# A nanobody interface with heat shock protein 15

The target is bacterial heat shock protein 15: MAQQHNNSEEKVRLDKWLWAARFFKTRSLATDAITGGKVHLDGQRIKPSKAAQIGQILTIRTGFTERTVVITALAAKRGSATIAQQLYQETPESIEQREQQSKQRQVANLSMSRERGTGRPTKKDRRKLQDWKKGD

The starting nanobody, numbered sequentially along its chain, is: QVQLVESGGGLVRTGGSLRLSCAASGSISSSKIFKWYRQAPGLQREWIATILLKTKPVYASSVEGRFTGSRENEETVYLYLNNLEPEDTAVYYCEVYDEREWPNYWGQGTQVTVSS

Modelled complex:
């Protein structure tokens, strides 16, 4: 169903919106993330020039974190963190997944401390970080 | 397979109200995101609302203040249409996304007709 993209009232490019919402520190980083497949819109890969629209669902991967958000407002300028947070709502499932992953990392760190770790990352530690998001 | 069934459409006069419902059948997770769209004759589908569990719905400016979305449970959402005008005449569709499975599912729609 491709036709629902025709009723934009204000046109803000998705890369600019991502930067304004503070998901990326620069617009170039936002553009790179989109072209690198780190950002999906309504479950699909997109181009950086795609217009952001209120009601769209974005999945955004940054390092070890994945967030699913609904666009609630558009902005062409990057304001404070408080203003940026008003541009979207993170889904409850996304919040729960991040909190669960954070607790799992906390437990793993306690186990490593009891083994008197040297600070050297192991292959297991690197794999756990890569598996932060449930994958196939 | 998930199937969506929209209901509650009908014929009303200008200024009238309707309640649309969307019920999912089959096994779906609590991570569902529901959207409402409408399609008037000869026009492309228009997004009108996105409904999340435990959060305020998000509305298109064309219906904000007149339409209210709510979620009864994990499988059922409502759309209350108030102060209807002839321009609201359309087939109304429900769409669901599962955040763990990205194929979306659509219903067959329910007709809303607003007479002058």

Every structure and every effect on binding described here is a computed prediction, not a measurement.

## The binding loops along the target's strands

The mutant S30K/I33V/L52I is predicted to impair binding severely. Binder Val33 lies against the target's Ile57, as Ile33 does, and binder Ile52 keeps the leucine's contacts with the target's Val70 and Thr91. The new Lys30 only grazes the target's Glu96. Such similar contacts do not explain the loss, and the starting sequence remains the best design so far.

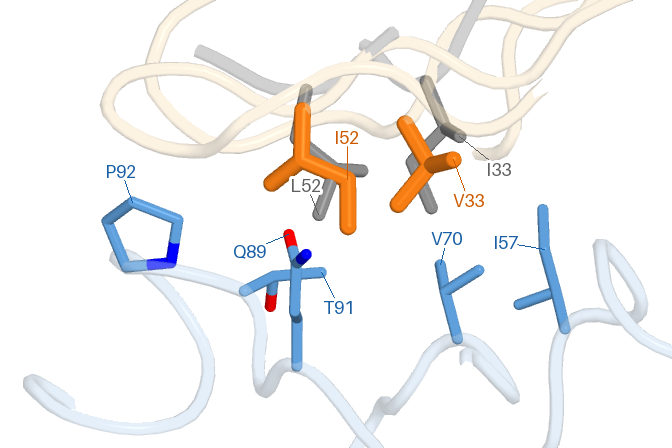
Swaps L52I and I33V near the target's Ile57, Val70 and Thr91, with old side chains in gray, new ones in orange and target residues in blue. Each close-up shows one of several predicted models, with close polar atoms joined by dashes; the text counts only contacts that most of the models share.

V58I/Y59F/E99G is predicted to be very harmful and is dropped. Binder Glu99 rests against the target's Thr68, Thr91 and Glu93 and hydrogen-bonds to Thr91; glycine has no side chain to do this, a plausible cause of the loss. The pose also shifts: binder residue 58 moves from the target's Thr72 to Val70, Phe59 makes no lasting contact, and binder Arg100 trades its salt bridge with the target's Glu93 for one with Glu66.

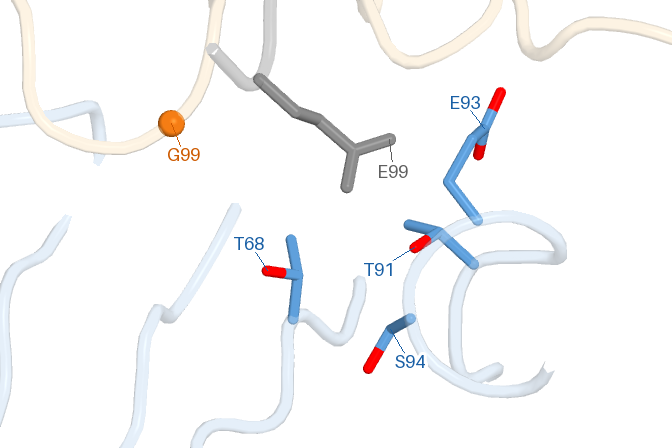
Swap E99G beside the target's Thr68, Thr91, Glu93 and Ser94.

S29P/S31A/W102R/P103Q is predicted to improve binding and becomes the best design so far. In the binder's CDR3, Trp102 lies against the target's Asp42 and Gly43, whereas Arg102 forms a salt bridge with the target's Glu66. A long, positive side chain suits this acidic neighbourhood and is the likeliest contributor, though the swaps are not separated. Binder Ala31 touches the target's Glu93 more lightly than serine, and positions 29 and 103 stay out of contact.

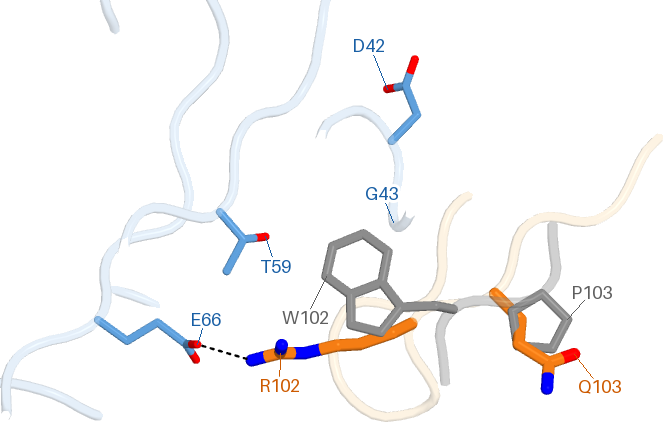
Swaps W102R and P103Q with the target's Asp42, Gly43, Thr59 and Glu66.

On this new background, S30K/L52I/P57T is predicted to be helpful, and all three swaps are carried forward. Binder Ile52 keeps the contact with the target's Val70 and adds Gln89, while Lys30 and Thr57 have no steady partner. Both S30K and L52I also belong to the first mutant, so their effect seems to depend on the surrounding sequence.

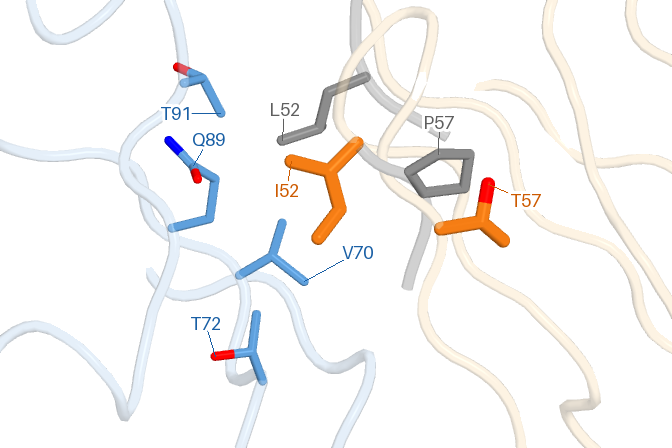
Swaps L52I and P57T near the target's Val70, Thr72, Gln89 and Thr91.

## CDR3, CDR2 and the target's acidic residues

L53W/Y97F/R102K is predicted to be harmless but brings no gain, so it is not kept. Binder Phe97 covers the target's Asp42, Gly43 and Ile57 just as tyrosine does, and Lys102 preserves the salt bridge to the target's Glu66. The ring and the charge appear to be what matter. Binder Trp53 has less contact with the target's Pro92 than leucine, while Ile52 picks up the target's Thr91.

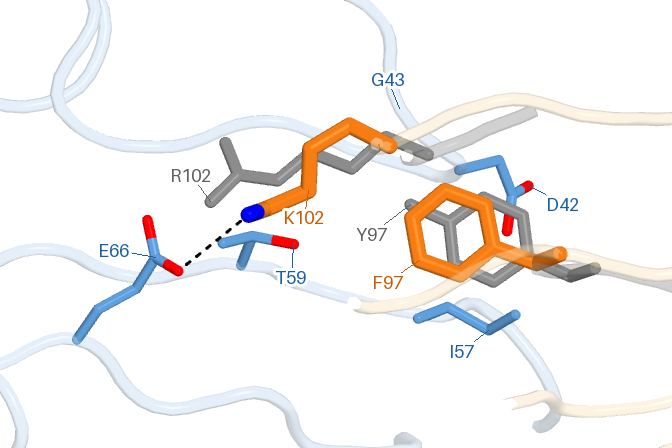
Swaps Y97F and R102K with the target's Asp42, Gly43, Ile57 and Glu66.

K56F/V58I/R102G is predicted to impair binding greatly and is discarded. Binder Gly102 cannot form the salt bridge to the target's Glu66. Phe56 sits more fully against the target's Gln89 than lysine, and Ile58 keeps the target's Thr72 while exchanging Ile54 for Val70. The missing charge is a reasonable suspect, but V58I has now appeared in two heavy losses and may share the blame.

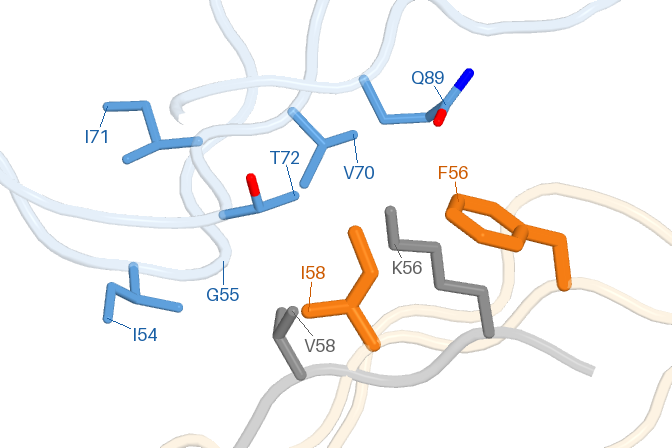
Swaps V58I and K56F near the target's Ile54, Val70, Thr72 and Gln89.

K35H/K56L/Y97R is predicted to be very harmful, and the best design so far stands. The mutant has no reliable placement on the target, so only the old contacts can guide us. Binder Lys35 pairs with the target's Asp42 and lies along Ile57; histidine is shorter and mostly uncharged. Arg97 takes away the aromatic ring covering the same patch. Binder Lys56, which only brushes the target's Gln89, seems to have less to lose.

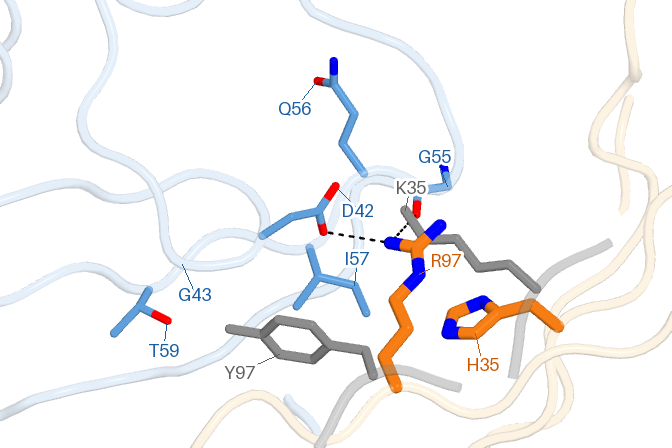
Swaps Y97R and K35H with the target's Asp42, Gly43 and Ile57.

For I52S/L53R/V58S/E99Y, binding is predicted to be severely impaired, with no dependable pose, and nothing is kept. In the best design so far, binder Ile52, Leu53 and Val58 form a nonpolar surface against target residues including Val70, Pro92 and Ile54. All three become polar, and a bulky tyrosine replaces the glutamate that hydrogen-bonds to the target's Thr91. Any of these changes could contribute.

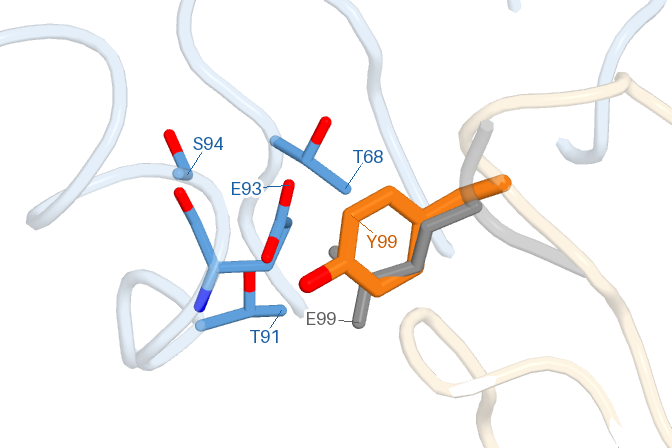
Swap E99Y, laid onto the earlier design's pose, beside the target's Thr68, Thr91 and Glu93.

A31I/Y97Q/R100F/R102E is predicted to be highly harmful and is set aside. Again the complex is too uncertain for new contacts to be read. The swaps remove the binder arginines that pair with the target's Glu93 and Glu66, and Glu102 would face a like charge. The binder also loses the Tyr97 ring and gains bulk at position 31, next to the target's Glu93.

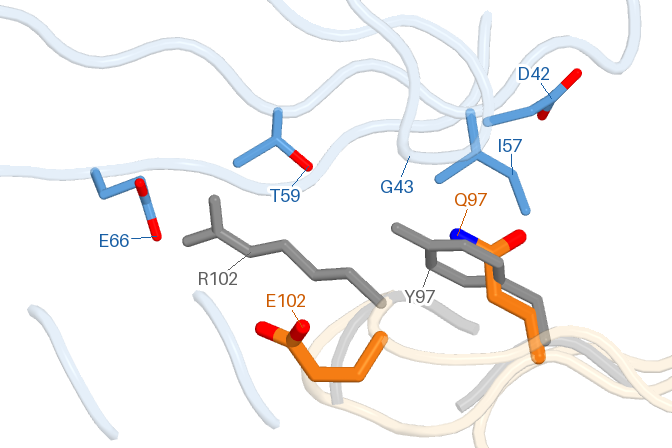
Swaps Y97Q and R102E, laid onto the earlier design's pose, near the target's Asp42, Ile57 and Glu66.

I52H/R100I/R102K is predicted to impair binding and is not adopted. Binder Lys102 still pairs with the target's Glu66, which points toward the other swaps. Ile100 loses the salt bridge to the target's Glu93, and binder Glu99 now sits close to that like charge. His52 leaves the target's Val70 and Gln89 for Thr91, Pro92 and a hydrogen bond to Glu93. New contacts from binder Lys54 to the target's Pro92, and from the Lys56 backbone to the target's Gln89, apparently do not compensate.

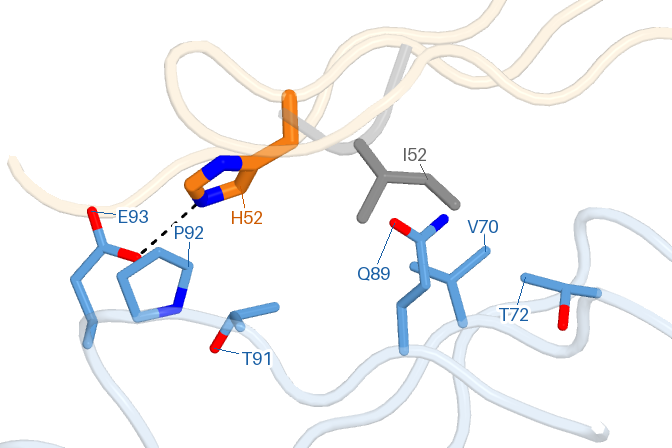
Swap I52H among the target's Val70, Gln89, Thr91, Pro92 and Glu93.

## The surface around the target's Ile57

I33V/L53S/N104G is predicted to be helpful and becomes the best design so far. The smaller binder Val33 stays on the target's Ile57 but releases Thr91, which binder Ile52 now touches. Ser53 meets the target's Pro92 as leucine does, and position 104 stays out of contact. These modest rearrangements do not reveal which swap brings the gain.

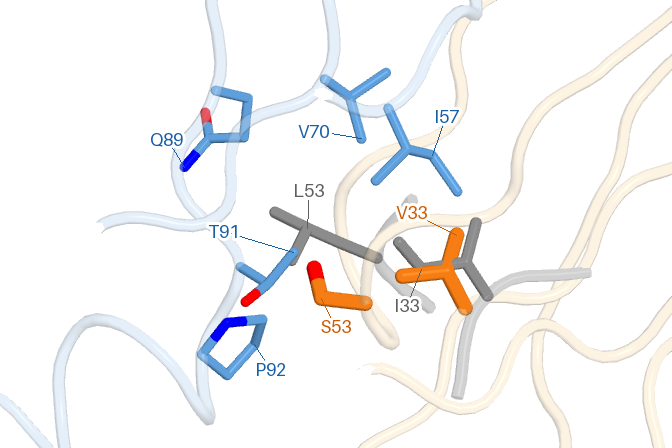
Swaps I33V and L53S near the target's Ile57, Thr91 and Pro92.

I28N/V33I/E101S is predicted to be neutral, and its swaps are left behind. Restoring binder Ile33 restores the contact with the target's Thr91 alongside Ile57, while positions 28 and 101 have no lasting contacts before or after. Either branched side chain seems to fit at 33, which makes I33V a doubtful explanation for the preceding gain.

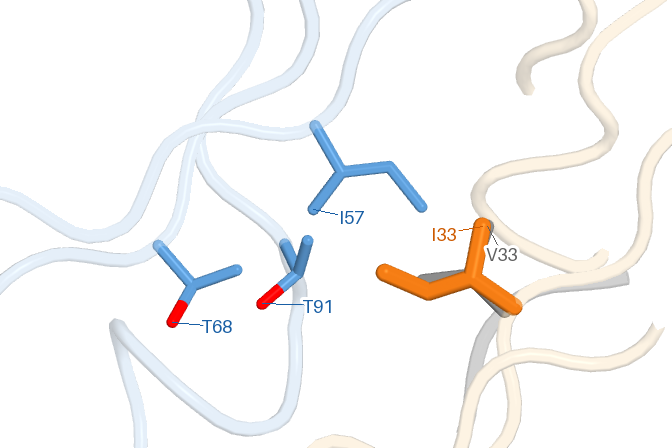
Swap V33I with the target's Ile57, Thr68 and Thr91.

K35Q/T50S/Y59L is predicted to impair binding heavily and is rejected. The nanobody is modelled at a different site, with Gln35 against the target's Leu110, Ser50 grazing Leu110 and Leu129, and the Leu59 backbone hydrogen-bonded to the target's Lys128. Binder Lys35's salt bridge to the target's Asp42 is gone, as are Thr50's hydrogen bond to the target's Gly55 backbone and its contact with Val70. These interactions may help hold the original pose.

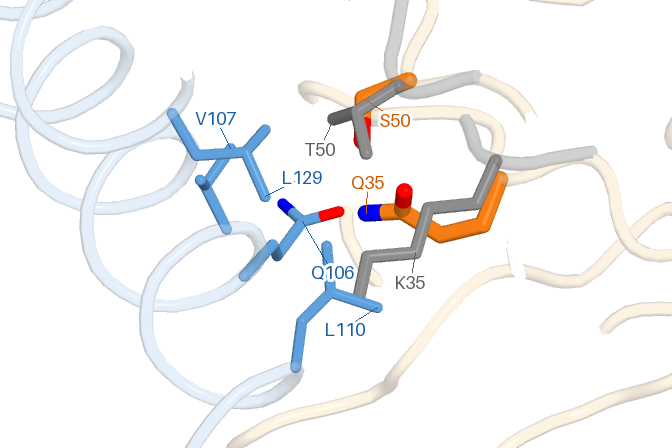
Swaps K35Q and T50S, with the old binder laid onto the new pose, near the target's Gln106, Val107, Leu110 and Leu129.

A31F/V33S/K35Y is predicted to be very harmful, yields no trustworthy pose and is also dropped. Binder Tyr35 has no positive charge for the target's Asp42, Ser33 offers little nonpolar surface to the target's Ile57, and Phe31 may crowd the target's Glu93. Every replacement of Lys35 accompanies a large predicted loss, although always together with other swaps.

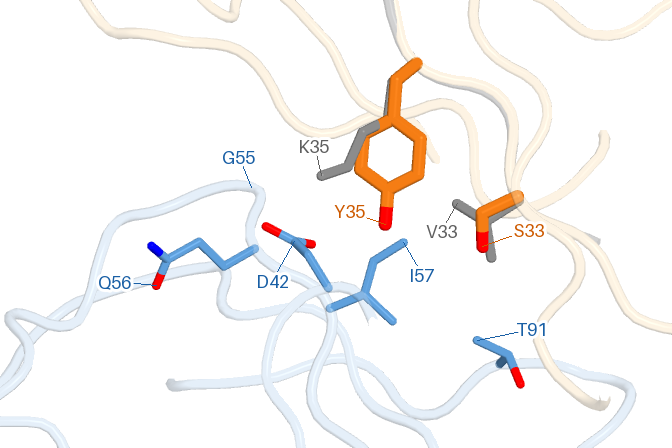
Swaps K35Y and V33S, laid onto the earlier design's pose, near the target's Asp42, Ile57 and Thr91.

## Contacts from the target's Gln89 to Glu93

A31S/I52V/R102S is predicted to be harmful, leaving the best design so far unchanged. Binder Ser31 gains a hydrogen bond to the target's Glu93. However, the shorter Val52 keeps the target's Val70 and Thr91 without reaching Gln89, and Ser102 settles on the target's Gly43 instead of pairing with Glu66. The lost reach and charge probably outweigh the new bond.

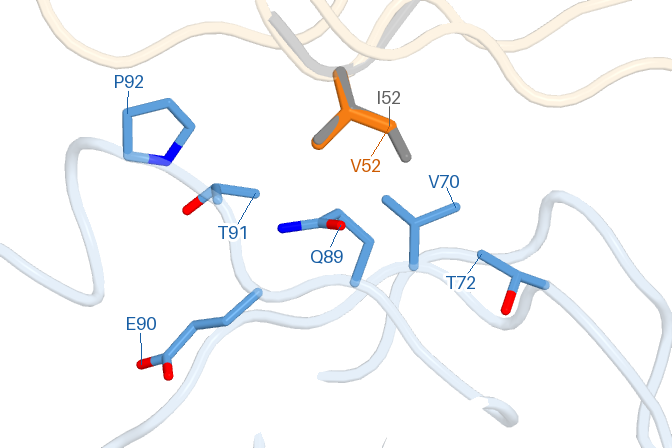
Swap I52V near the target's Val70, Gln89 and Thr91.

A31G/I52L/E101R is predicted to impair binding and is not retained. Binder Leu52 meets the target's Val70, Gln89 and Thr91 just as isoleucine does, and position 101 still has no steady contact. Gly31 only skims the target's Glu93, and binder Ser53 loses the target's Pro92. These small changes explain the result only weakly.

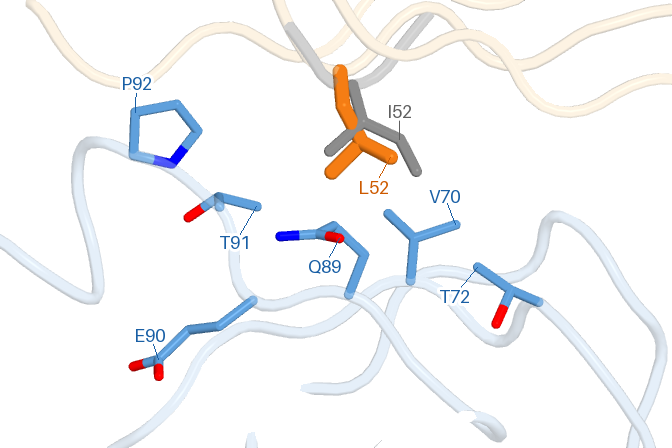
Swap I52L near the target's Val70, Gln89, Thr91 and Pro92.

I28H/A31S/K32F/D98N is predicted to be harmless, without a gain that would carry it forward. Binder positions 28, 32 and 98 make no steady contact before or after, and Ser31 touches the target's Glu93 more lightly than alanine. Serine's apparent tolerance here suggests that the loss with A31S/I52V/R102S comes from position 52, position 102 or both.

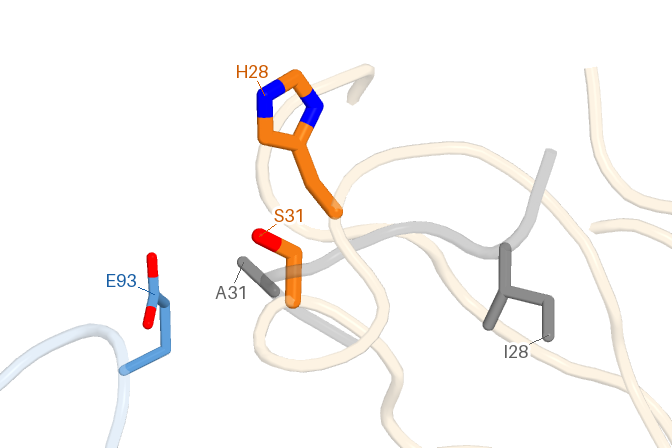
Swaps A31S and I28H with the target's Glu93.

I28H/A31S/K32F is predicted to leave binding essentially unchanged and is not kept either. Binder Ser31 again just brushes the target's Glu93, and His28 and Phe32 remain without partners. This mutant differs from the previous one only in retaining Asp98, so D98N itself appears to matter little.

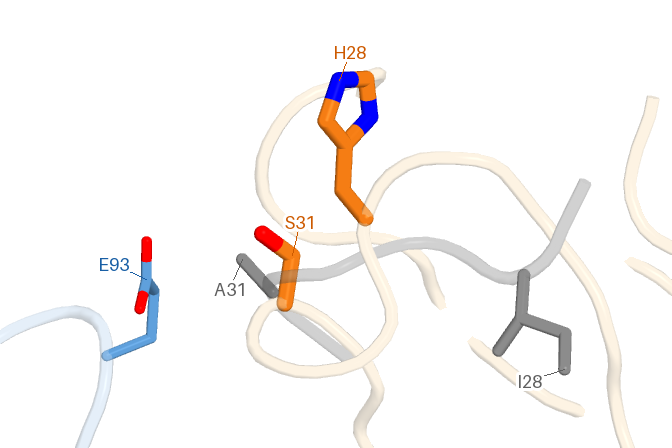
Swaps A31S and I28H beside the target's Glu93.

## What the target wants from a binder

The best design overall combines S29P/S31A/W102R/P103Q, S30K/L52I/P57T and I33V/L53S/N104G. It is predicted to bind far better than the start, with a confidently modelled interface.

Its sequence is: QVQLVESGGGLVRTGGSLRLSCAASGSIPKAKVFKWYRQAPGLQREWIATIISKTKTVYASSVEGRFTGSRENEETVYLYLNNLEPEDTAVYYCEVYDERERQGYWGQGTQVTVSS

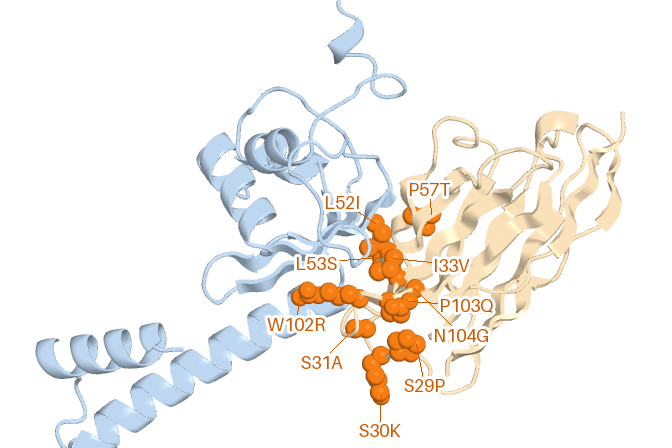
The final complex, with the target in pale blue, the binder in pale orange and side chains that differ from the start as orange spheres.

The predictions favor positive side chains facing the target's acidic residues: binder Lys35 at Asp42, Arg100 at Glu93, and arginine or lysine at 102 for Glu66. They also favor keeping binder Glu99 and Thr50, which hydrogen-bond to the target's Thr91 and Gly55 backbone respectively.

Between these polar contacts, the favored surface is largely nonpolar. It has an aromatic ring at binder position 97 over the target's Asp42, Gly43 and Ile57, valine or isoleucine at 33 against the target's Ile57, and isoleucine at 52 across the target's Val70, Gln89 and Thr91. Binder Val58 rests on the target's Thr72, and framework Trp47, never varied, on the target's Ile54 and Gly55. Alanine or serine suits binder position 31, while 28, 32 and 98 appear permissive.

The predictions argue against removing or reversing the paired charges, replacing Glu99, placing bulk at 31, or making the side chains at 33 and 52 polar. Because every mutant carries several swaps, these preferences remain inferences from combinations.